Mutating a nanobody against an archaeal EAL domain-containing protein

The target was an EAL domain-containing protein from a Candidatus Bathyarchaeota archaeon.

Target sequence, possibly a single domain: MAIDLFVNGKRDSILILYDILKIASVNPVSITRVTYGANLNHSSARRYLTHLQTRGLIESVDRAEGRYYMITSKGAEAARELERILRNVGTEKAVNPFVVSKR

Starting nanobody, numbered sequentially along the chain: QVQLQESGGGLVQAGGSLRLSCAASGSVSSKNNMGWYRQAPGKQREFVAISAPVGDFYAGSVKGRFTISRDNAKNTVYLQMNSLEPEDTAVYYCNVKNGFRNYWGQGTQVTVSA

A model of the two together, with the target as the first chain:
Amino acid sequence: MAIDLFVNGKRDSILILYDILKIASVNPVSITRVTYGANLNHSSARRYLTHLQTRGLIESVDRAEGRYYMITSKGAEAARELERILRNVGTEKAVNPFVVSKR
Amino acid sequence: QVQLQESGGGLVQAGGSLRLSCAASGSVSSKNNMGWYRQAPGKQREFVAISAPVGDFYAGSVKGRFTISRDNAKNTVYLQMNSLEPEDTAVYYCNVKNGFRNYWGQGTQVTVSA
């Protein structure tokens, strides 16, 4: 049985956090890239990035053009654990619109 | 299935320079982030520098003194460390990121004497 992780057509917060971790695992990313890649407005992206940073799952690095974020080792581990759990419970398109989970 | 080998550490006097190298083998390409972290005794491992497709990034404490560079043909990343200070004393670890996987070398000791 697949579990629907959308509530009234909106992603659960844990799925949004997972999406941001995935984006930040590829390259250091600006908040603009996070808004586009995770389909968030700026204030929501800032809140999620602050939360992830406070928990040590991402870290910021700065350049002259602004602040970038990259996944930490702790964040990568958390994302792998979440991905494993979601795969085992049989979700459809719930975690990442570009990735289909299967067992 | 990424293997990393650091070299170039050693003992140097304050103000001196060292160049670290890290050769990567296995599933590594120019699209992977490669970089350096360090860990001093009794402290948590901390970010030093990273070479990513979008550019190079540095910890504030090393900006202007350390330079990361990369030879993609050899899958090798370098860290040029100038104006070394005793506070730079640590084991330096090479890191490669591929998705949610982090690969670490065994580390190379850098010791900066006053």
């Amino acid at each position: 049985m697949a579990i629907d992780l959308f509530v009234n057509g909106k992603r659960d917060s844990i799925l949004i956090l997972y999406d941001i971790l995935k984006i930040a695992s590829v390259n250091p990313v600006s908040i603009t890239r996070v808004t586009y890649g995770a389909n968030l407005n700026h204030s929501s992206a800032r809140r999620y990035l602050t939360h992830l940073q406070t928990r040590g799952l991402i870290e910021s690095v700065d350049r002259a053009e602004g602040r970038y974020y990259m996944i930490t080792s702790k964040g990568a581990e958390a994302a792998r654990e979440l991905e494993r759990i979601l795969r085992n419970v049989g979700t459809e398109k719930a975690v990442n619109p570009f990735v289909v989970s299967k067992r | 299935q990424v293997q990393l080998q650091e070299s170039g550490g050693g003992l140097v006097q304050a103000g001196g320079s060292l160049r670290l190298s890290c050769a990567a083998s296995g599933s590594v390409s120019s699209k992977n982030n490669m970089g350096w972290y360090r860990q001093a005794p009794g402290k948590q491992r901390e970010f030093v520098a990273i070479s990513a497709p979008v550019g190079d990034f540095y910890a504030g404490s090393v900006k202007g003194r350390f330079t990361i560079s990369r030879d993609n043909a050899k899958n090798t990343v370098y860290l040029q460390m100038n104006s070394l200070e005793p506070e730079d004393t640590a084991v330096y670890y090479c890191n490669v990121k591929n998705g949610f996987r982090n690969y670490w070398g065994q580390g190379t000791q850098v010791t900066v004497s006053a």

All structures and outcomes here were predicted by computation, and none was measured.

The D56S/K97S variant was predicted to associate with the target far less readily than the starting nanobody, which served as the template. Binder D56 in CDR2 had only grazed target R63, and K97 in CDR3 had only grazed target I71, yet the variant could not be placed reliably on the target. Such faint contacts did not explain the loss, although removing the charges may have mattered.

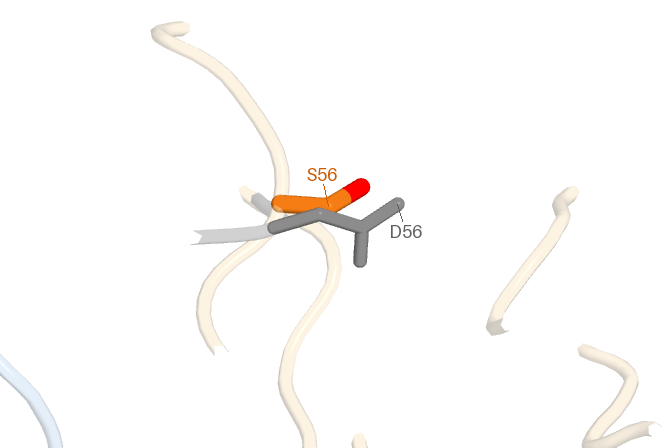
D56S, with no target residue near enough to draw; close-ups show old side chains in gray, new ones in orange and target residues in blue. Each close-up shows one of several predicted models, with close polar atoms joined by dashes; the text goes by what most predictions agree on, which may be fewer bonds.

With P53G/G99V introduced, predicted affinity fell. Binder P53 in CDR2 had rested against N27 in a target loop, whereas glycine made a backbone hydrogen bond to it. In CDR3, G99 had brushed target S25, and valine merely brushed S25 and I71. Both mutations altered backbone freedom, so either could have disturbed a binder loop.

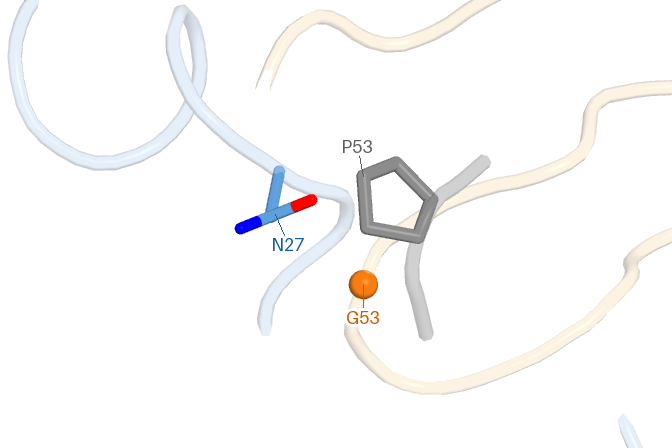
P53G beside target N27.

The binder carrying F57V/G99E was predicted to underperform the template by a wide margin. The ring of F57 in CDR2 had lain against target P28, V61, R63 and Y68, mostly on strands, while G99 had scarcely reached target S25. No dependable binding mode emerged. Valine was probably too small to cover the ring's patch, though the new glutamate may also have contributed.

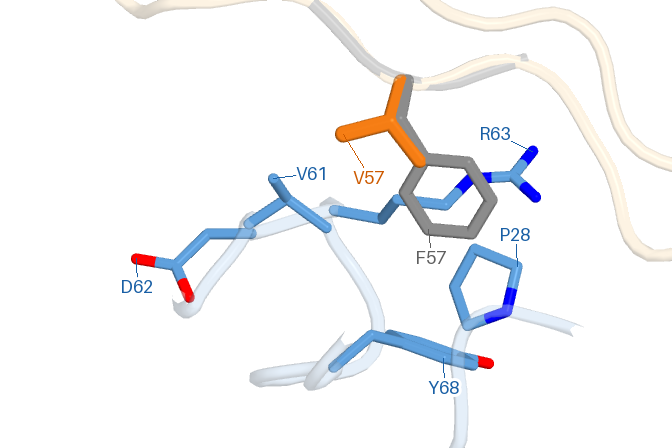
F57V laid onto the template's pose, with target P28, V61, D62, R63 and Y68.

F57T/F100A greatly destabilized the modelled complex. Binder F100 in CDR3 had nestled among target Y18, K22 and S25 on one helix, A76, A79, R80 and E83 on another, and I71 on a strand, with a backbone hydrogen bond to R80. With this ring and that of F57 gone, the binder's placement became uncertain, plausibly because so much nonpolar packing was removed.

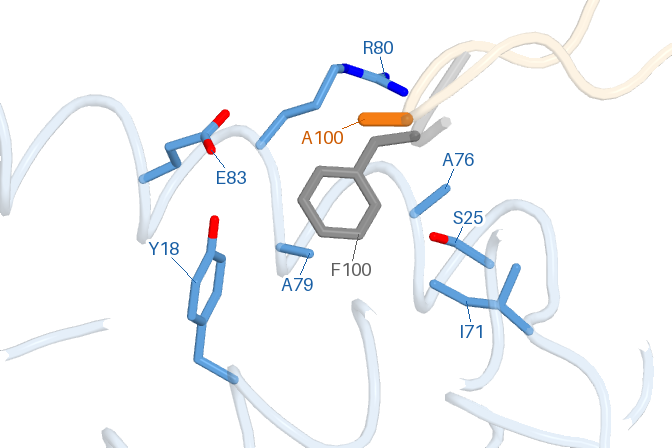
F100A laid onto the template's pose, with target Y18, S25, I71, A76, A79, R80 and E83.

The G55H variant was expected to bind less readily than the template. Binder G55 in CDR2 had hardly met target R63, and histidine packed against it. The added contact brought no benefit, perhaps because the loop needed a backbone shape that glycine adopts more easily.

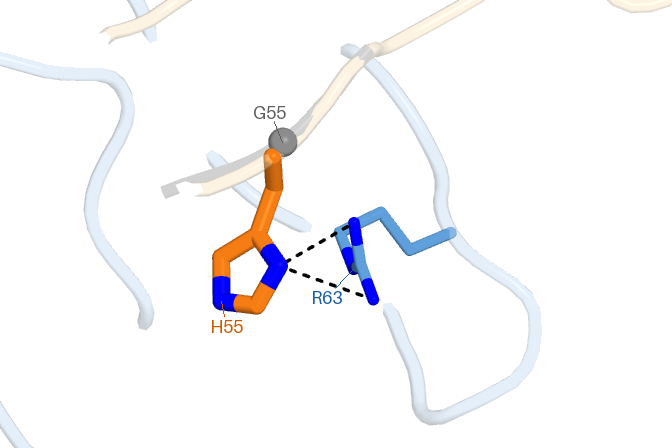
G55H beside target R63.

With F100Y/R101D in place, computed affinity held about steady, and the template was kept. Binder Y100 formed a hydrogen bond to target E83 but gave up packing on Y18, K22 and I71. Binder D101 made a salt bridge with target R80, which arginine had only skimmed, and binder K97 gained contact with target M70. The gains may have offset the lost packing.

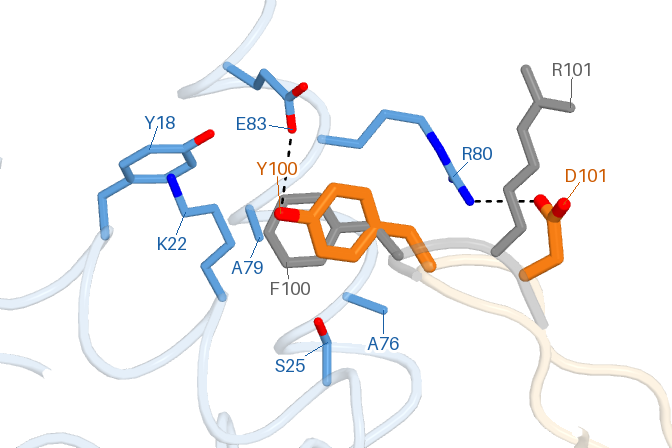
F100Y/R101D with target Y18, K22, S25, A76, A79, R80 and E83.

The binder bearing I50L/A52L fell far short of the template in predicted binding. In CDR2, I50 had leaned on target M70 and A52 on target P28, but the variant had no convincing position on the target. Both sites remained hydrophobic, suggesting a problem of shape: extra bulk at 52, altered branching at 50, or both.

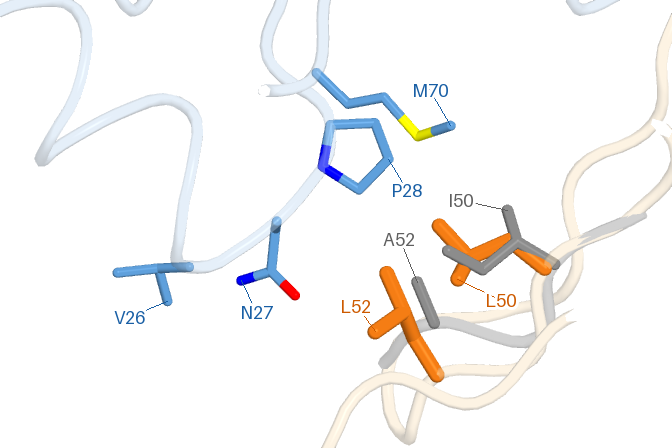
I50L/A52L with target V26, N27, P28 and M70.

N33Y/P53S was predicted to stabilize the complex, and this variant became the template. Binder N33 in CDR1 had hydrogen-bonded to the backbone of target V26. Tyrosine instead bonded to the backbones of target A24 and N27 while packing against V26, N27, P28 and M70. Binder S53 replaced proline's packing on target N27 with backbone and side-chain hydrogen bonds. Elsewhere, binder K97 settled against target I71, and binder N102 bonded to target S73. A ring tipped with a hydroxyl seemed well suited to this mix of exposed backbone and nonpolar surface, but the credit belonged to the pair.

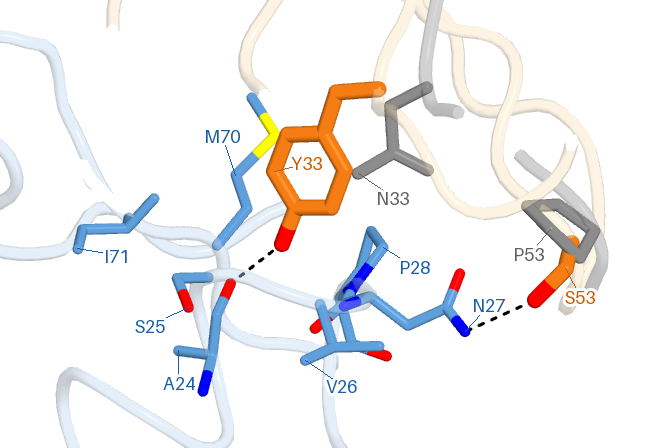
N33Y/P53S with target A24 through P28, M70 and I71.

The N102S variant was predicted to associate more readily than the template and was carried forward. Like asparagine, serine at this CDR3 position packed against target S73 and hydrogen-bonded to it. The gains lay elsewhere: binder W104 bonded to target S73, binder R101 packed against target R80, and binder D56 made a backbone hydrogen bond to target R63. The smaller side chain may have let the nanobody sit closer.

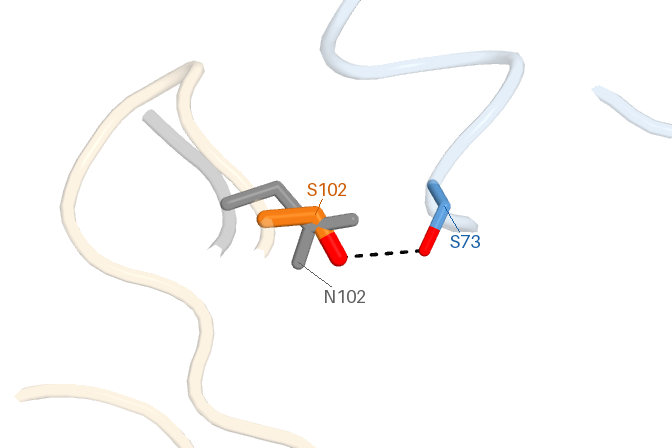
N102S beside target S73.

With N95L introduced, predicted affinity dropped sharply. At the base of CDR3, both side chains only grazed target S73. However, binder F100 lost its backbone hydrogen bond to target R80, and binder W104 lost its bond to target S73. Asparagine may therefore have supported the loop's shape while contributing little direct contact.

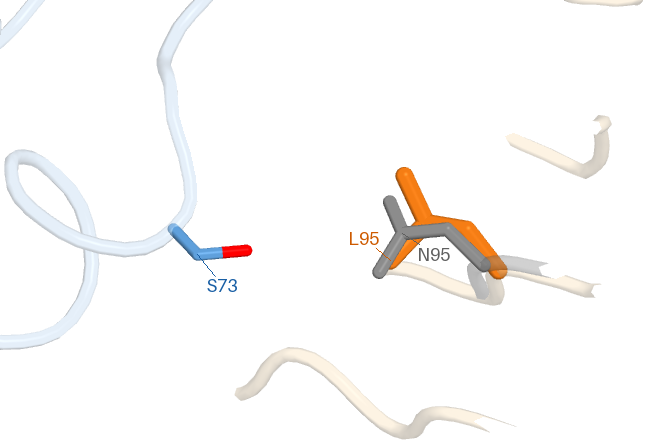
N95L beside target S73.

The binder carrying F57E was computed to bind far more weakly than the template. No reliable complex was found once glutamate replaced the ring that had covered target P28, V61, R63 and Y68. This single mutation isolated position 57 and suggested that, even with a target arginine nearby, a negative charge could not substitute for aromatic packing.

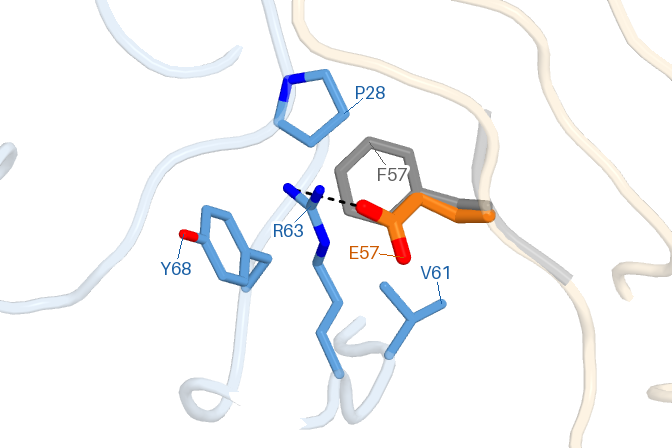
F57E with target P28, V61, R63 and Y68.

K31F/S53N stabilized the modelled complex and was adopted into the template. Binder K31 in CDR1 had brushed target V26, while phenylalanine made no lasting target contact. Binder N53 kept the backbone hydrogen bond to target N27 but lacked serine's side-chain bond. The mutated residues' own contacts did not explain the gain, although new packing of binder N32 against target V26 hinted at a shift in CDR1.

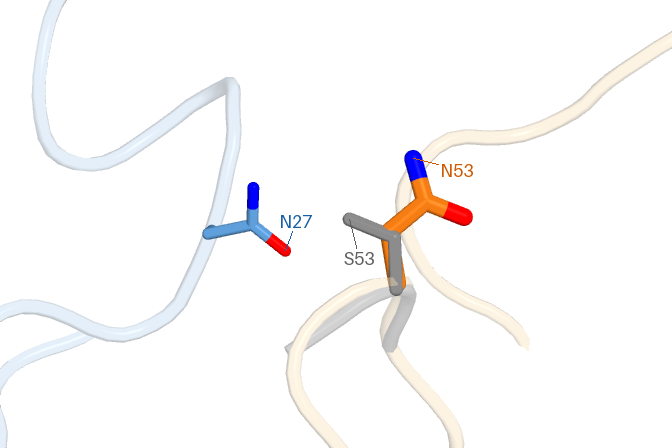
S53N beside target N27.

The F57N/R101W variant was expected to associate less readily than the template. Binder N57 still touched target V61 but no longer covered P28, R63 or Y68. Binder W101 lay against target R80, as arginine had. The shrunken footprint at 57 was the likelier cause, though the mutations were not tried separately.

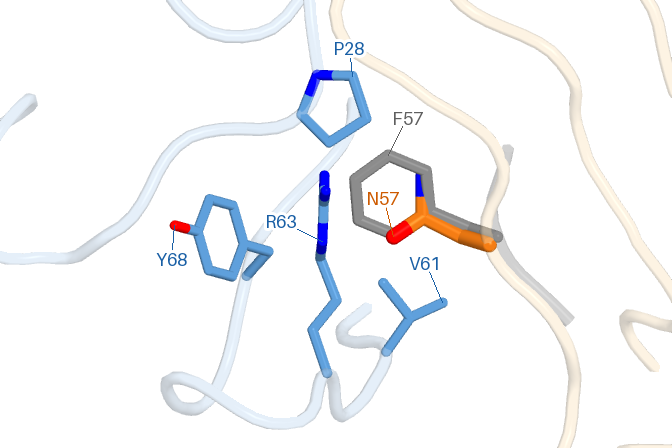
F57N with target P28, V61, R63 and Y68.

With D56W/K97Y in place, computed affinity fell steeply. Binder W56 preserved the backbone hydrogen bond to target R63, while Y97 packed against target S25, I71 and A76, where lysine had met I71 and T72. Binder N32 traded packing on target V26 for a bond to the backbone of S25, and binder F100 lost touch with target Y18 and K22. The tyrosine may have crowded F100, but a cost from tryptophan could not be excluded.

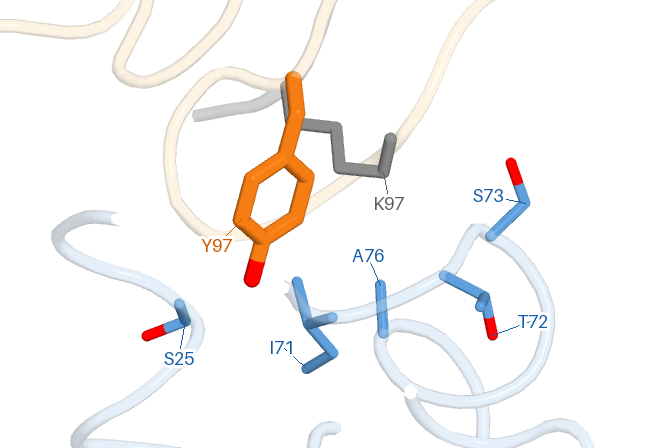
K97Y with target S25, I71, T72, S73 and A76.

The binder bearing F57M/F100K was predicted to lag far behind the template. Flexible chains replaced the rings that had covered the target's strands and sat between its helices, and no trustworthy arrangement remained. Methionine lacked a flat face, and lysine would have brought positive charge near target K22 and R80, so either could have hurt.

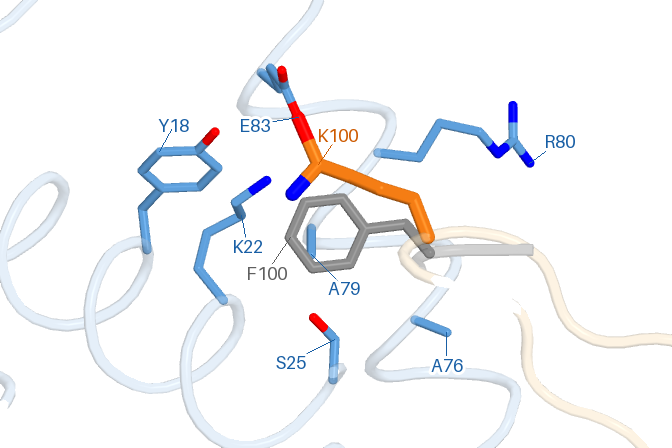
F100K with target Y18, K22, S25, A76, A79, R80 and E83.

F100D was predicted to destabilize the complex severely. Aspartate formed a salt bridge with target K22 and retained contact with A76 and R80, but it lost the rest of the ring's packing and sat near the like charge of target E83. Binder Y33 gained contact with target I71, while binder V54 lost a backbone hydrogen bond to target N27. The salt bridge apparently could not repay the lost packing and added repulsion.

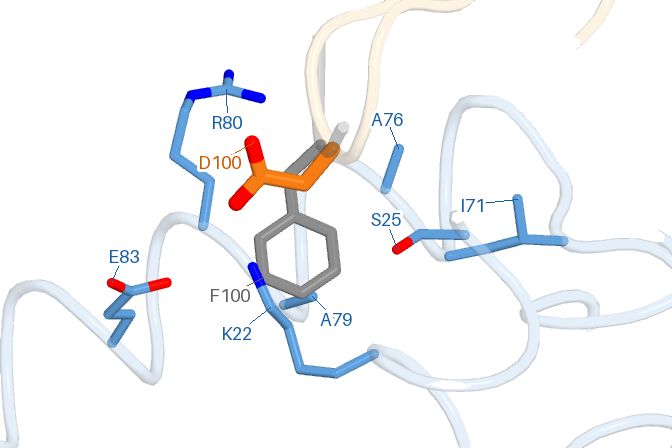
F100D with target K22, S25, I71, A76, A79, R80 and E83.

The R101K/S102N variant was modelled as binding less readily than the template. Lysine kept the positive charge but not arginine's packing against target R80. Binder N102 still bonded to target S73, while framework Y37 stopped packing against target E59. The result agreed with the earlier preference for serine at 102, leaving lysine's share uncertain.

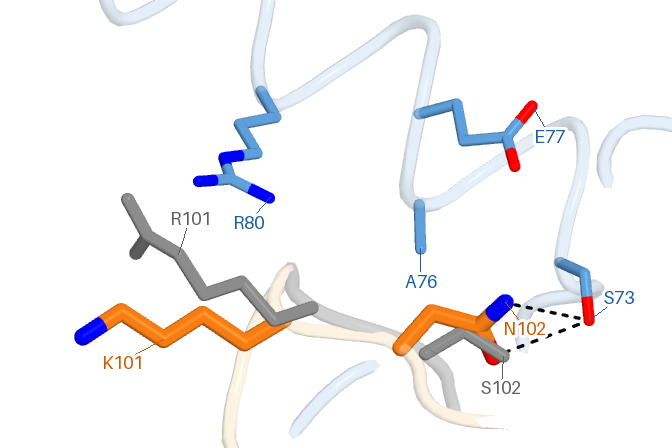
R101K/S102N with target S73, A76, E77 and R80.

With V54P/S102Y introduced, predicted affinity declined greatly. Binder V54 had packed against target N27 and made a backbone hydrogen bond to it, whereas proline, which has no amide hydrogen, lay against target Y68. Binder Y102 touched target S73 and E77, moving its hydrogen bond to E77. Binder F100 gained contact with target L21, but binder Y37 and K97 lost packing on target E59 and I71, respectively. Either mutation may have shifted how the nanobody sat.

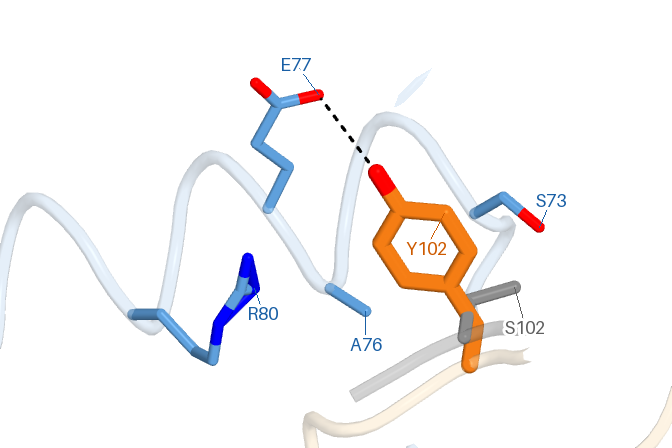
S102Y with target S73, A76, E77 and R80.

The binder carrying Y33N/N53S underperformed the template in predicted binding. Binder N33 only skimmed target S25 through P28, without tyrosine's packing or bonds to the target backbone. Binder S53 regained its side-chain bond to target N27, and the backbone bond of binder V54 moved from target N27 to R63. This was consistent with a useful role for Y33, without isolating it.

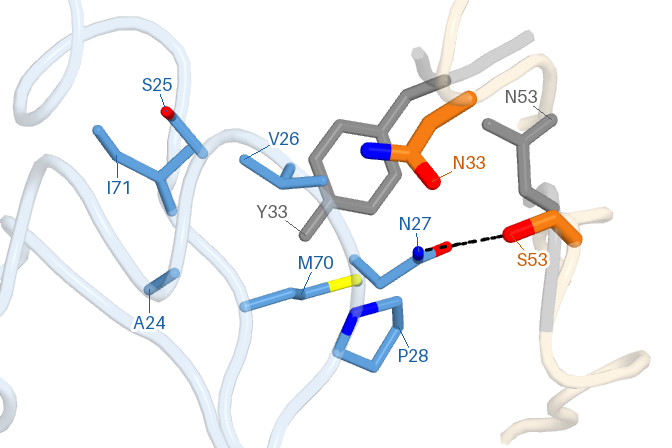
Y33N/N53S with target A24 through P28, M70 and I71.

The best design overall carried K31F/N33Y/P53N/N102S relative to the starting nanobody and was predicted to bind far better, with a confidently modelled interface.

Final sequence: QVQLQESGGGLVQAGGSLRLSCAASGSVSSFNYMGWYRQAPGKQREFVAISANVGDFYAGSVKGRFTISRDNAKNTVYLQMNSLEPEDTAVYYCNVKNGFRSYWGQGTQVTVSA

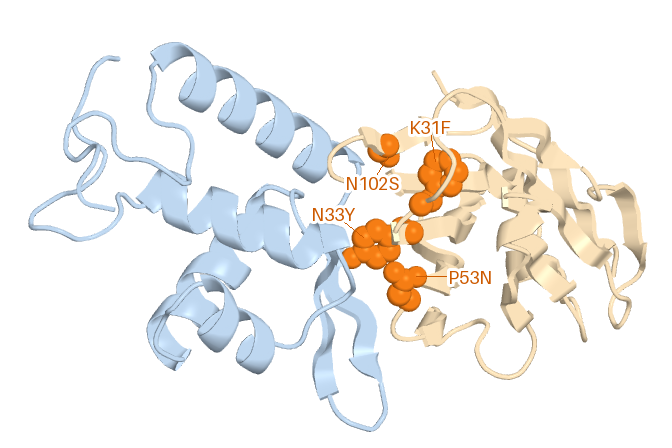
The whole final complex, with the target in pale blue, the binder in pale orange and the side chains that differ from the start as orange spheres.

Against this target, the predictions favored aromatic anchors at binder positions 57 and 100. F57 covered the patch formed by target P28, V61, R63 and Y68, and F100 fitted between the target's helices. Every variant with a nonaromatic residue at either site fared worse, while Y100 was tolerated alongside D101. Around the target's N27 and P28 loop, the favored combination was Y33, offering both a ring and hydrogen bonds, with N53 and F31, although each arrived in a paired mutation. Beside target S73, a small polar serine was preferred at binder 102.

Supporting contacts came from hydrophobic binder F47 and I50 on target M70, compact A52 on target P28, V54 on target N27, and framework Y37 and W104 bonding to target E59 and S73. The predictions also favored keeping binder G55 and N95, despite their scant contact. They disfavored charge at the aromatic anchors and, on the less certain evidence of paired mutations, added bulk at 52, 97 or 102 and proline at 54. A new salt bridge or hydrogen bond was no guarantee of better predicted binding, especially when the anchors lost their packing.